# Reading a Binding Site Through Its Variants

Start with a tyrosine. It is the only aromatic residue in this site, and it sits at the end of a target helix with a lysine on one side and a threonine on the other. Nearby, another helix offers a greasy face, a strand offers a serine and a glutamate, and a loop carries an arginine.

The target is the Asp23/Gls24 family envelope stress response protein from *Calorimonas adulescens*. The binder is a small helical protein. Everything here, structures and outcomes alike, is computed; nothing has been measured.

Target sequence: MAMAVYTKELGTVEISDDVVAAIAGLVTLEIKGVANMSGGVVDGITEVIGRKNLAKGIKVKSNERDVTIDANIVINYGDSIPEVSDNIQRKIKNDVEKYTGLNVVGVNVHVVGISQPEEAKNQQASREDTLQDVVQTT

Starting binder: SSFSFSDAAKLFQSGDNREPVETLKAIFNNGELSSEEKLERIKETLEEYIEEYLDEDDPVRIFLEVMIELVELALENGTDVTIIFRILFPDQ

The two are predicted to dock like this:
């Protein structure tokens, strides 16, 4: 059972890596430019929770109070990957530390895809005017 | 535009129906309840509020349904209720 653990003046605080991952997922979903999170290799428990999988695409490794968070992210077409990634790193660190008291020593953003509104207009690639552009112009 | 969990939390905390907010705070502050008992009562309170007062497209309902899933995960993992409370009421 993977747990982050730290000691305060009155005792210990223990938080499972699964709960930390769910919090990070919740925080990530509200960041502008994030289309969704993609599950790579999944933790079996988080997949069983069905369609509302908060930890989808998030992995946490803890060593006592220190946690490292890996996030597999799909970014909206047209948004700046460096800016969105920086916003993800900053917000996850700030909010997870605020909510849990843990020390987030790293947030690794893995851009695994670009959300494409529609493929009809161009041949490729990571971008441009797909299904999302069509939806927005109606 | 995009859904914001912090905005939804503020809407929930400052909404016209203050009964669920006061109930949740009373549960959290009840020194006779264990963390697990508090989490179970928080889940029940949120479920009842959603069913009774919130339409399916209400952004507060969406936020609270996500919070219920987090509460269920916290129960499964023995996570202290304080973390849930800080997410529900981040300015406290």

That tyrosine is the target's Y99. In the starting model, the binder's I87 rests against it and the target's I23. Binder residues F5, V66, L70 and L73 lie along the greasy helix, over L26, I23 and V19, while N77 hydrogen-bonds to the target's S16. Each variant below is built on the running best and compared with it.

## 1. A74→I

We evaluate A74→I, and this binder is predicted to bind more weakly than the running best. A74, on the binder's fourth helix, only grazes the target's V19; isoleucine settles firmly against it. Elsewhere, though, T79 loses V19 and I87 loses I23. My inference is that the bulkier side chain gains its own contact at its neighbours' expense. The starting design stays.

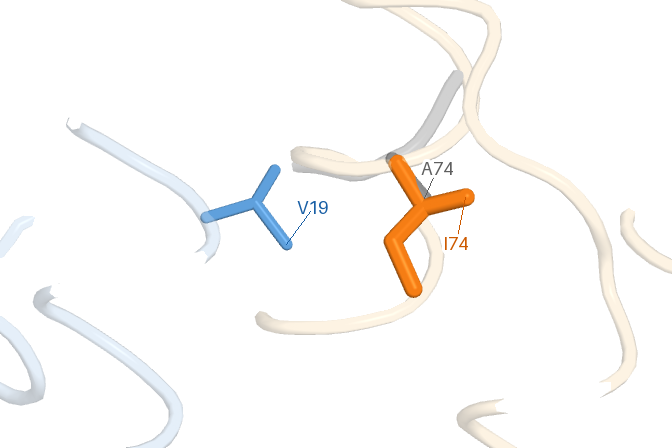
Close-up of A74→I beside the target's V19, with the old side chain gray, the new one orange and the target blue. Here and below, any dashes link polar atoms that lie close in one sampled model; only those that persist from model to model count as bonds in the text.

## 2. L75→I

Once L75→I is introduced, the binder becomes, by prediction, a tighter binder. Yet residue 75, also on the fourth helix, has no lasting contact with the target before or after. The binder shifts its pose, and T79 loses its touch on the target's V19. The contacts don't explain the gain. This variant becomes the running best.

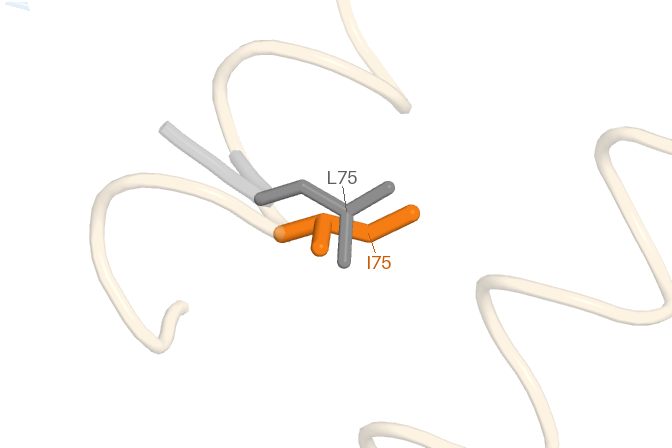
Close-up of L75→I, with no target residue near enough to be drawn.

## 3. S6→N, E69→D and R86→E

Should the binder carry S6→N, E69→D and R86→E together, its affinity for the target is predicted to fall sharply. In the running best, S6 rests on the target's E30, the side chain of E69 hydrogen-bonds to the backbone of loop residues K52 and N53, and that of R86 does the same to Y99. The model finds no dependable placement for the variant, so its new contacts can't be read. One possible reason is that aspartate is shorter than glutamate and may not reach the loop, but three mutations moved at once. The running best is unchanged.

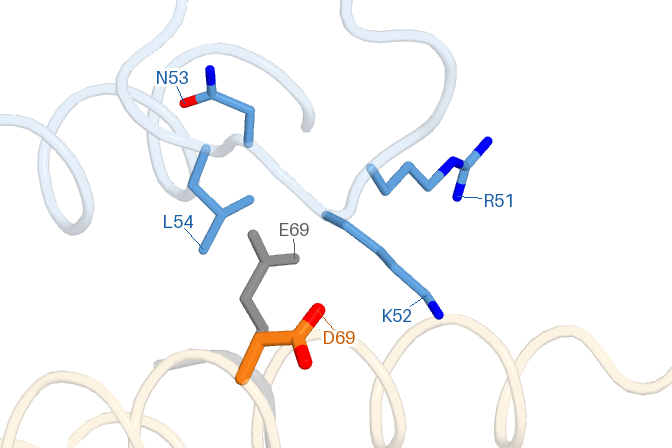
Close-up of E69→D, laid onto the earlier design's pose, near the target's R51, K52, N53 and L54.

## 4. E69→I

We evaluate E69→I alone, and this binder is predicted to bind far more weakly than the running best. Here the binder's E69 still has its hydrogen bonds to the backbone of the target's K52 and N53. Isoleucine's side chain can't form hydrogen bonds, which probably matters, though the variant's own pose is too uncertain to inspect. It is not carried forward.

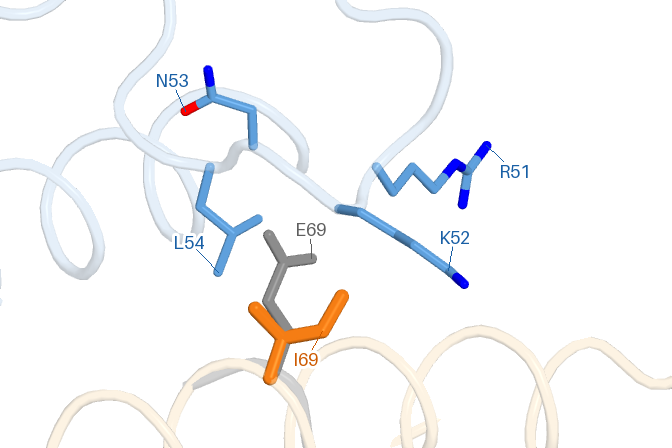
Close-up of E69→I, laid onto the earlier design's pose, near the target's R51, K52, N53 and L54.

## 5. S1→K, F3→E and R86→Q

Once S1→K, F3→E and R86→Q are introduced, the binder becomes a much weaker binder in the model's estimate. S1 and F3, in the binder's leading loop, have no lasting contact to lose. R86, on the last helix, lies against the target's Y99 and hydrogen-bonds to its backbone, with the like-charged K8 close by. Glutamine removes the charge but keeps a polar end, so the loss has no obvious cause, and the variant's pose is unreliable. The running best stands.

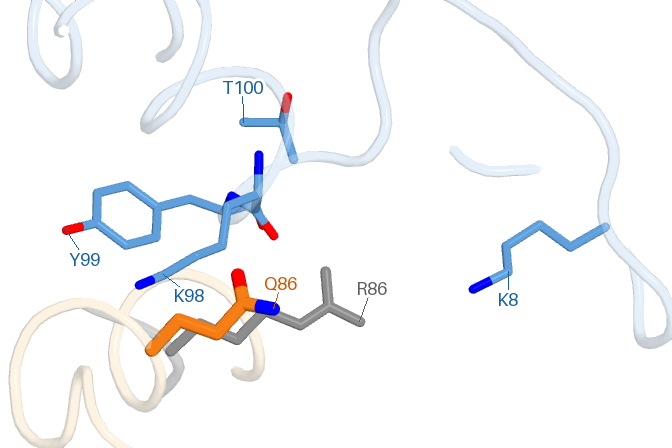
Close-up of R86→Q, laid onto the earlier design's pose, near the target's K8, K98, Y99 and T100.

## 6. L73→Q, N77→W and P90→I

Should the binder carry L73→Q, N77→W and P90→I, its affinity is expected to fall a long way. L73 covers the target's V19, N77 hydrogen-bonds to S16, and the backbone of P90 hydrogen-bonds to K98. No trustworthy pose emerges for the variant. Tryptophan is far larger than asparagine and may not fit beside S16, but the three mutations can't be separated. The running best remains in place.

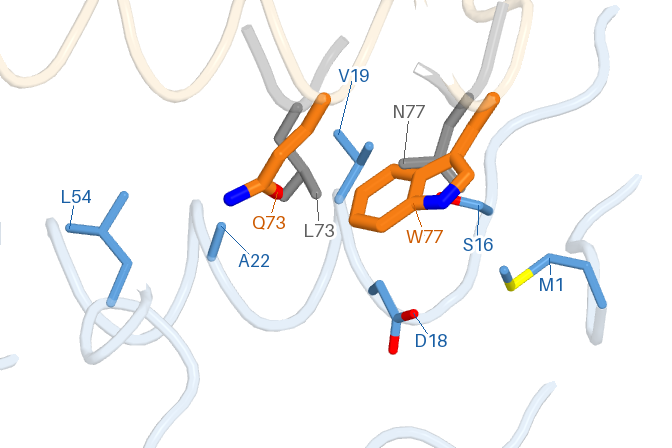
Close-up of L73→Q and N77→W near the target's M1, S16, D18, V19, A22 and L54.

## 7. F3→T, S6→N and I87→R

We evaluate F3→T, S6→N and I87→R, and this binder is predicted to bind far more weakly than the running best. I87 is the residue nestled against the target's I23 and Y99; S6 touches E30, and F3 touches nothing steadily. Arginine would bring a charge to a largely apolar spot, a plausible problem, though not one this combination isolates. The model can't place the variant with confidence. We keep the running best.

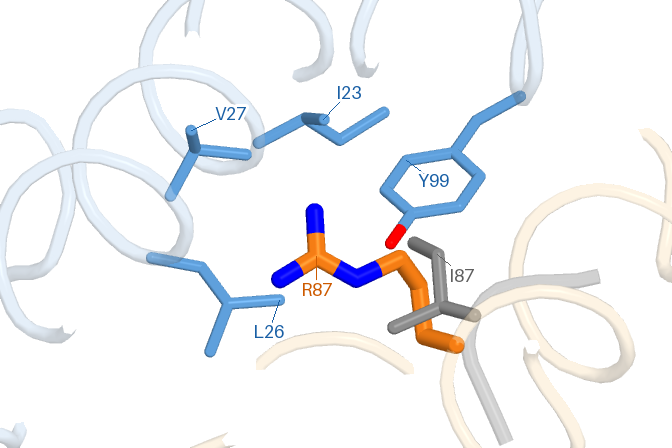
Close-up of I87→R, laid onto the earlier design's pose, near the target's I23, L26, V27 and Y99.

## 8. L70→I

Once L70→I is introduced, the binder becomes a weaker binder, according to the prediction. Leucine at 70 sits on the target's A22 and I23; isoleucine shifts to L54 as the whole pose moves. The binder's E76 gains a salt bridge with the target's R51, but R86 loses its hydrogen bond to the backbone of Y99. Both side chains are equally greasy, so the difference is probably one of shape. The running best holds.

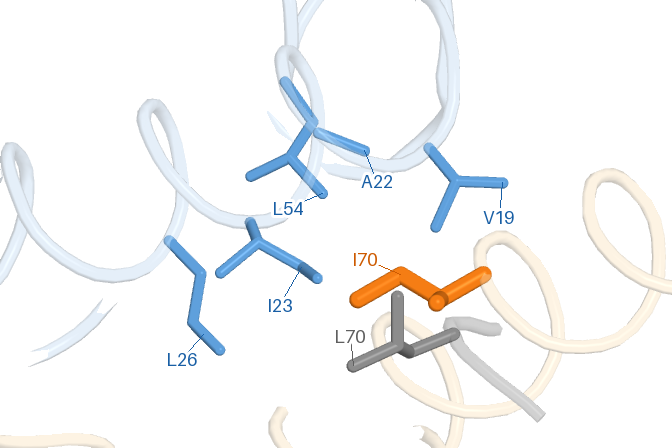
Close-up of L70→I near the target's V19, A22, I23, L26 and L54.

## 9. F5→I, R86→Q and I87→G

Should the binder carry F5→I, R86→Q and I87→G, its affinity is predicted to fall steeply. F5, on the first helix, lies over the target's L26, L29 and E30, and I87 over I23 and Y99. Glycine has no side chain to cover that second patch, a likely contributor among three mutations. Again the variant's pose can't be trusted, and again the running best is kept.

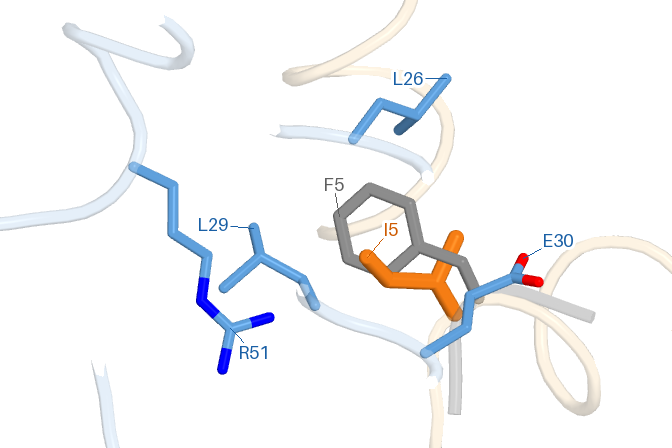
Close-up of F5→I, laid onto the earlier design's pose, near the target's L26, L29, E30 and R51.

## 10. R86→W

We evaluate R86→W by itself, and this binder is predicted to bind far more weakly than the running best. The arginine lies on the target's Y99 and hydrogen-bonds to its backbone. Tryptophan is aromatic, like Y99, but it is bulky and mostly apolar, probably a poor substitute for a flexible polar chain. No firm pose appears, and the mutation goes no further.

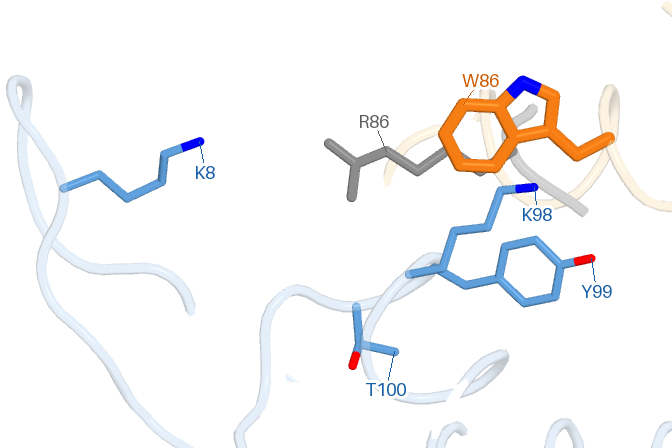
Close-up of R86→W near the target's K8, K98, Y99 and T100.

## 11. A9→Q, T79→S and T82→I

Once A9→Q, T79→S and T82→I are introduced, the binder becomes, by prediction, a tighter binder. Q9 now hydrogen-bonds to the target's Y99. S79 hydrogen-bonds to S16, both side chain and backbone, and I82 brushes V13 and Y99. The pose shifts too, bringing F5 onto I45. New polar partners plausibly help, but the three mutations share the credit. This is the new running best.

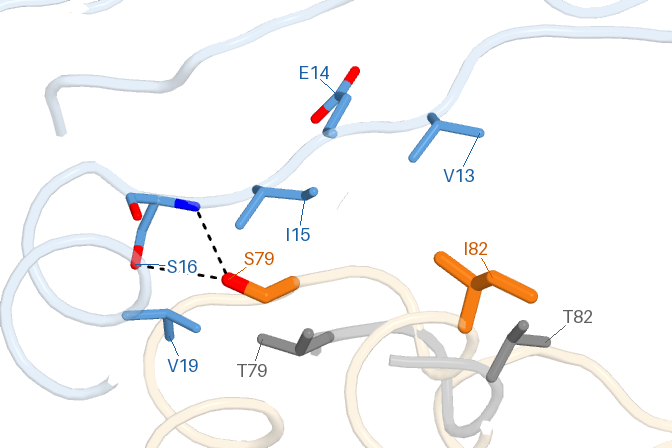
Close-up of T79→S and T82→I near the target's V13, E14, I15, S16 and V19.

## 12. E65→Q, E76→V and P90→R

Should the binder carry E65→Q, E76→V and P90→R, its affinity is expected to drop heavily. In the new running best, E76 forms a salt bridge with the target's R51; valine, uncharged, can't. R90 also lands near the target's K98, and two positive charges repel. Either could contribute, and neither is isolated. The running best stays.

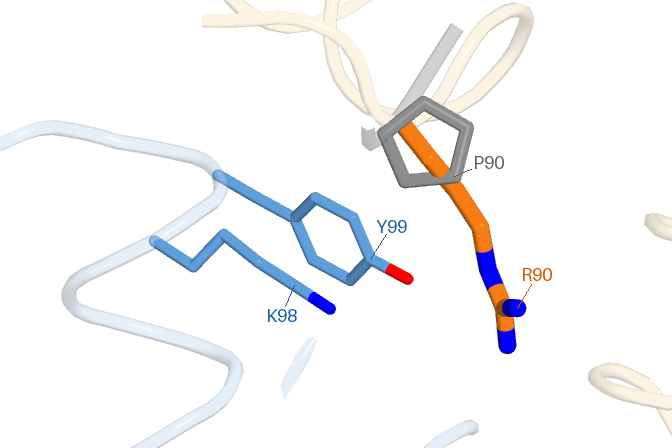
Close-up of P90→R near the target's K98 and Y99.

## 13. F3→H, D80→E and I83→L

We evaluate F3→H, D80→E and I83→L, and this binder is predicted to bind far more weakly than the running best. F3 loses the target's I45. Residue 80 still touches V13, but its backbone-to-backbone hydrogen bond with E14 is gone. L83 keeps I15 and gives up V19 and I23. Those losses fit a weaker interface, without showing which mutation matters most. Nothing is carried forward.

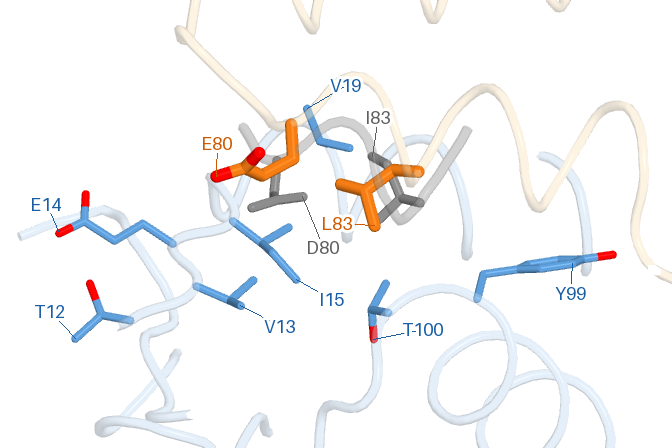
Close-up of D80→E and I83→L near the target's T12, V13, E14, I15, V19, Y99 and T100.

## 14. D80→S

Once D80→S is introduced on its own, the binder becomes a weaker binder in the prediction. That is surprising: S80 keeps V13 and the backbone pairing with the target's E14, and its side chain adds a hydrogen bond to E14's backbone. The contacts don't account for the loss. The running best is retained.

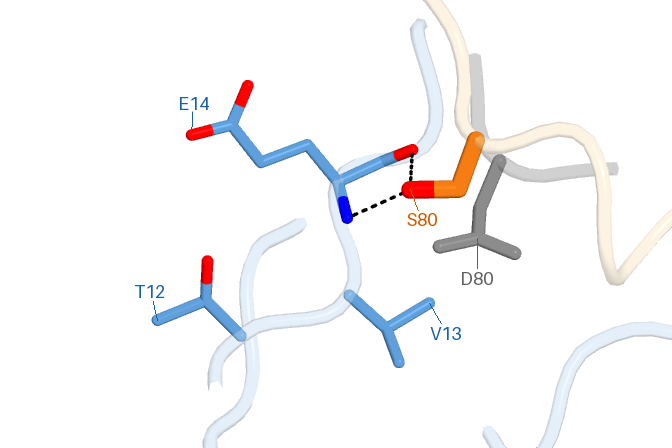
Close-up of D80→S near the target's T12, V13 and E14.

## 15. P20→L, N77→S and R86→N

Should the binder carry P20→L, N77→S and R86→N, its affinity for the target is predicted to rise. Residue 20 touches nothing in either version. S77 keeps the hydrogen bond to the target's S16 while letting go of M1. N86 still rests on Y99, and its side chain now hydrogen-bonds to the Y99 backbone. Smaller polar groups seem able to do these jobs, though the gain belongs to the set. This becomes the running best.

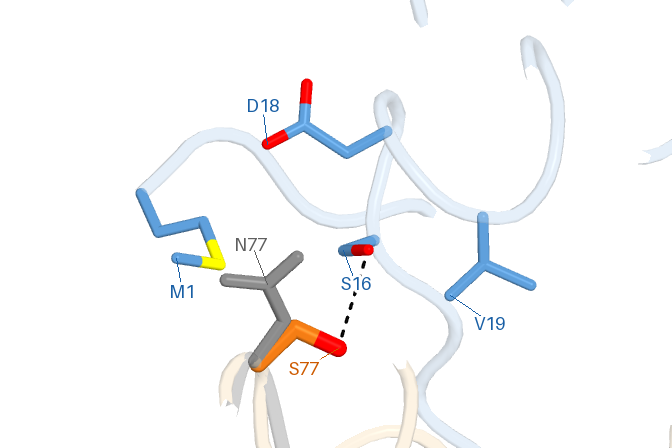
Close-up of N77→S near the target's M1, S16, D18 and V19.

## 16. F5→L, E65→G and E69→N

We evaluate F5→L, E65→G and E69→N, and this binder is predicted to bind about as strongly as the running best. L5 keeps the target's L26 and its backbone hydrogen bond to E30, trading I45 for Y99. N69 moves from G50 to R51, while the binder's E72 and E76 gain salt bridges with R51. L70, however, loses L26 and L54. Gains and losses may simply offset. The running best is not replaced.

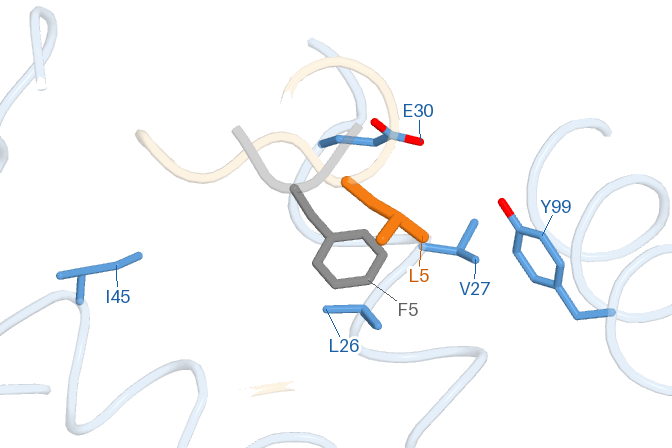
Close-up of F5→L near the target's L26, V27, E30, I45 and Y99.

## 17. E69→T, L73→I and D80→T

Once E69→T, L73→I and D80→T are introduced, the binder becomes a much weaker binder, as modelled. Yet T69 and I73 keep their old contacts and add the target's R51, and T80 holds on to V13 and E14. The visible contacts offer no explanation. The running best survives.

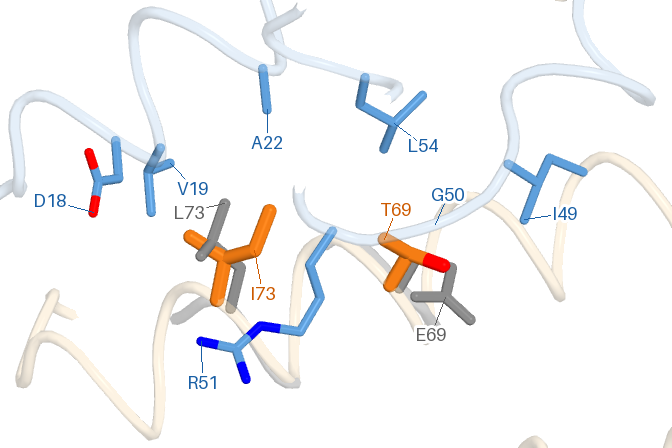
Close-up of E69→T and L73→I near the target's D18, V19, A22, I49, G50, R51 and L54.

## 18. F5→Y, E76→M and I83→R

Should the binder carry F5→Y, E76→M and I83→R, its affinity is predicted to fall dramatically. I83 sits on the target's I15, V19 and T100, where arginine's charge is probably unwelcome. F5 covers L26 and I45; E76 has no lasting contact in this running best. The variant's pose is unclear and its mutations are inseparable. It is set aside.

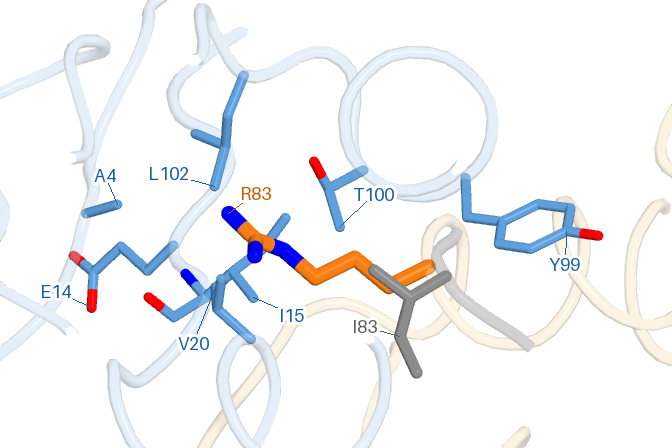
Close-up of I83→R, laid onto the earlier design's pose, near the target's A4, E14, I15, V20, Y99, T100 and L102.

## What this target wants from a binder

The overall best is the variant with P20→L, N77→S and R86→N, which also carries L75→I, A9→Q, T79→S and T82→I. It is predicted to bind far more strongly than the starting design, with a confidently modelled interface.

Final binder: SSFSFSDAQKLFQSGDNRELVETLKAIFNNGELSSEEKLERIKETLEEYIEEYLDEDDPVRIFLEVMIELVELAIESGSDVIIIFNILFPDQ

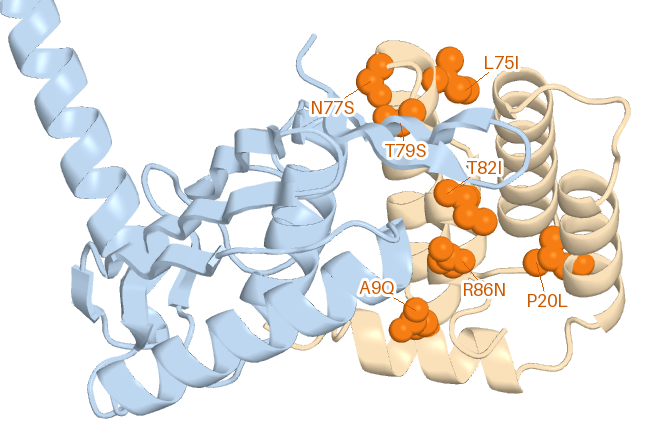
The whole final complex, with the target pale blue, the binder pale orange and the side chains that differ from the start as orange spheres.

The predictions favor a greasy core with polar edges. For the core, keep F5 over the target's L26 and I45, L70 over L26 and L54, L73 over V19, I83 over I15 and V19, and I87 over I23 and Y99. Leucine at 70 has the clearest support, since isoleucine alone is predicted to weaken binding. Leucine at 5 appears tolerable, judging from one combination. Charge at 83 or 87 and glycine at 87 appear only in failing combinations, so avoid them, with that caution.

At the edges, the predictions favor small polar side chains at 77 and 79, facing the target's S16, and glutamine at 9, facing Y99. At 86, arginine and asparagine both appear in favored designs, and each can hydrogen-bond to the Y99 backbone; tryptophan alone is strongly disfavored. At 80, keep aspartate: serine alone is predicted to do worse, and glutamate and threonine fall within losing sets, for reasons the contacts leave open. At 69, avoid isoleucine; glutamate is the safe choice, and asparagine is tolerated in one combination. Finally, keep 74 small: a side chain can win a contact of its own and still leave the predicted interface weaker.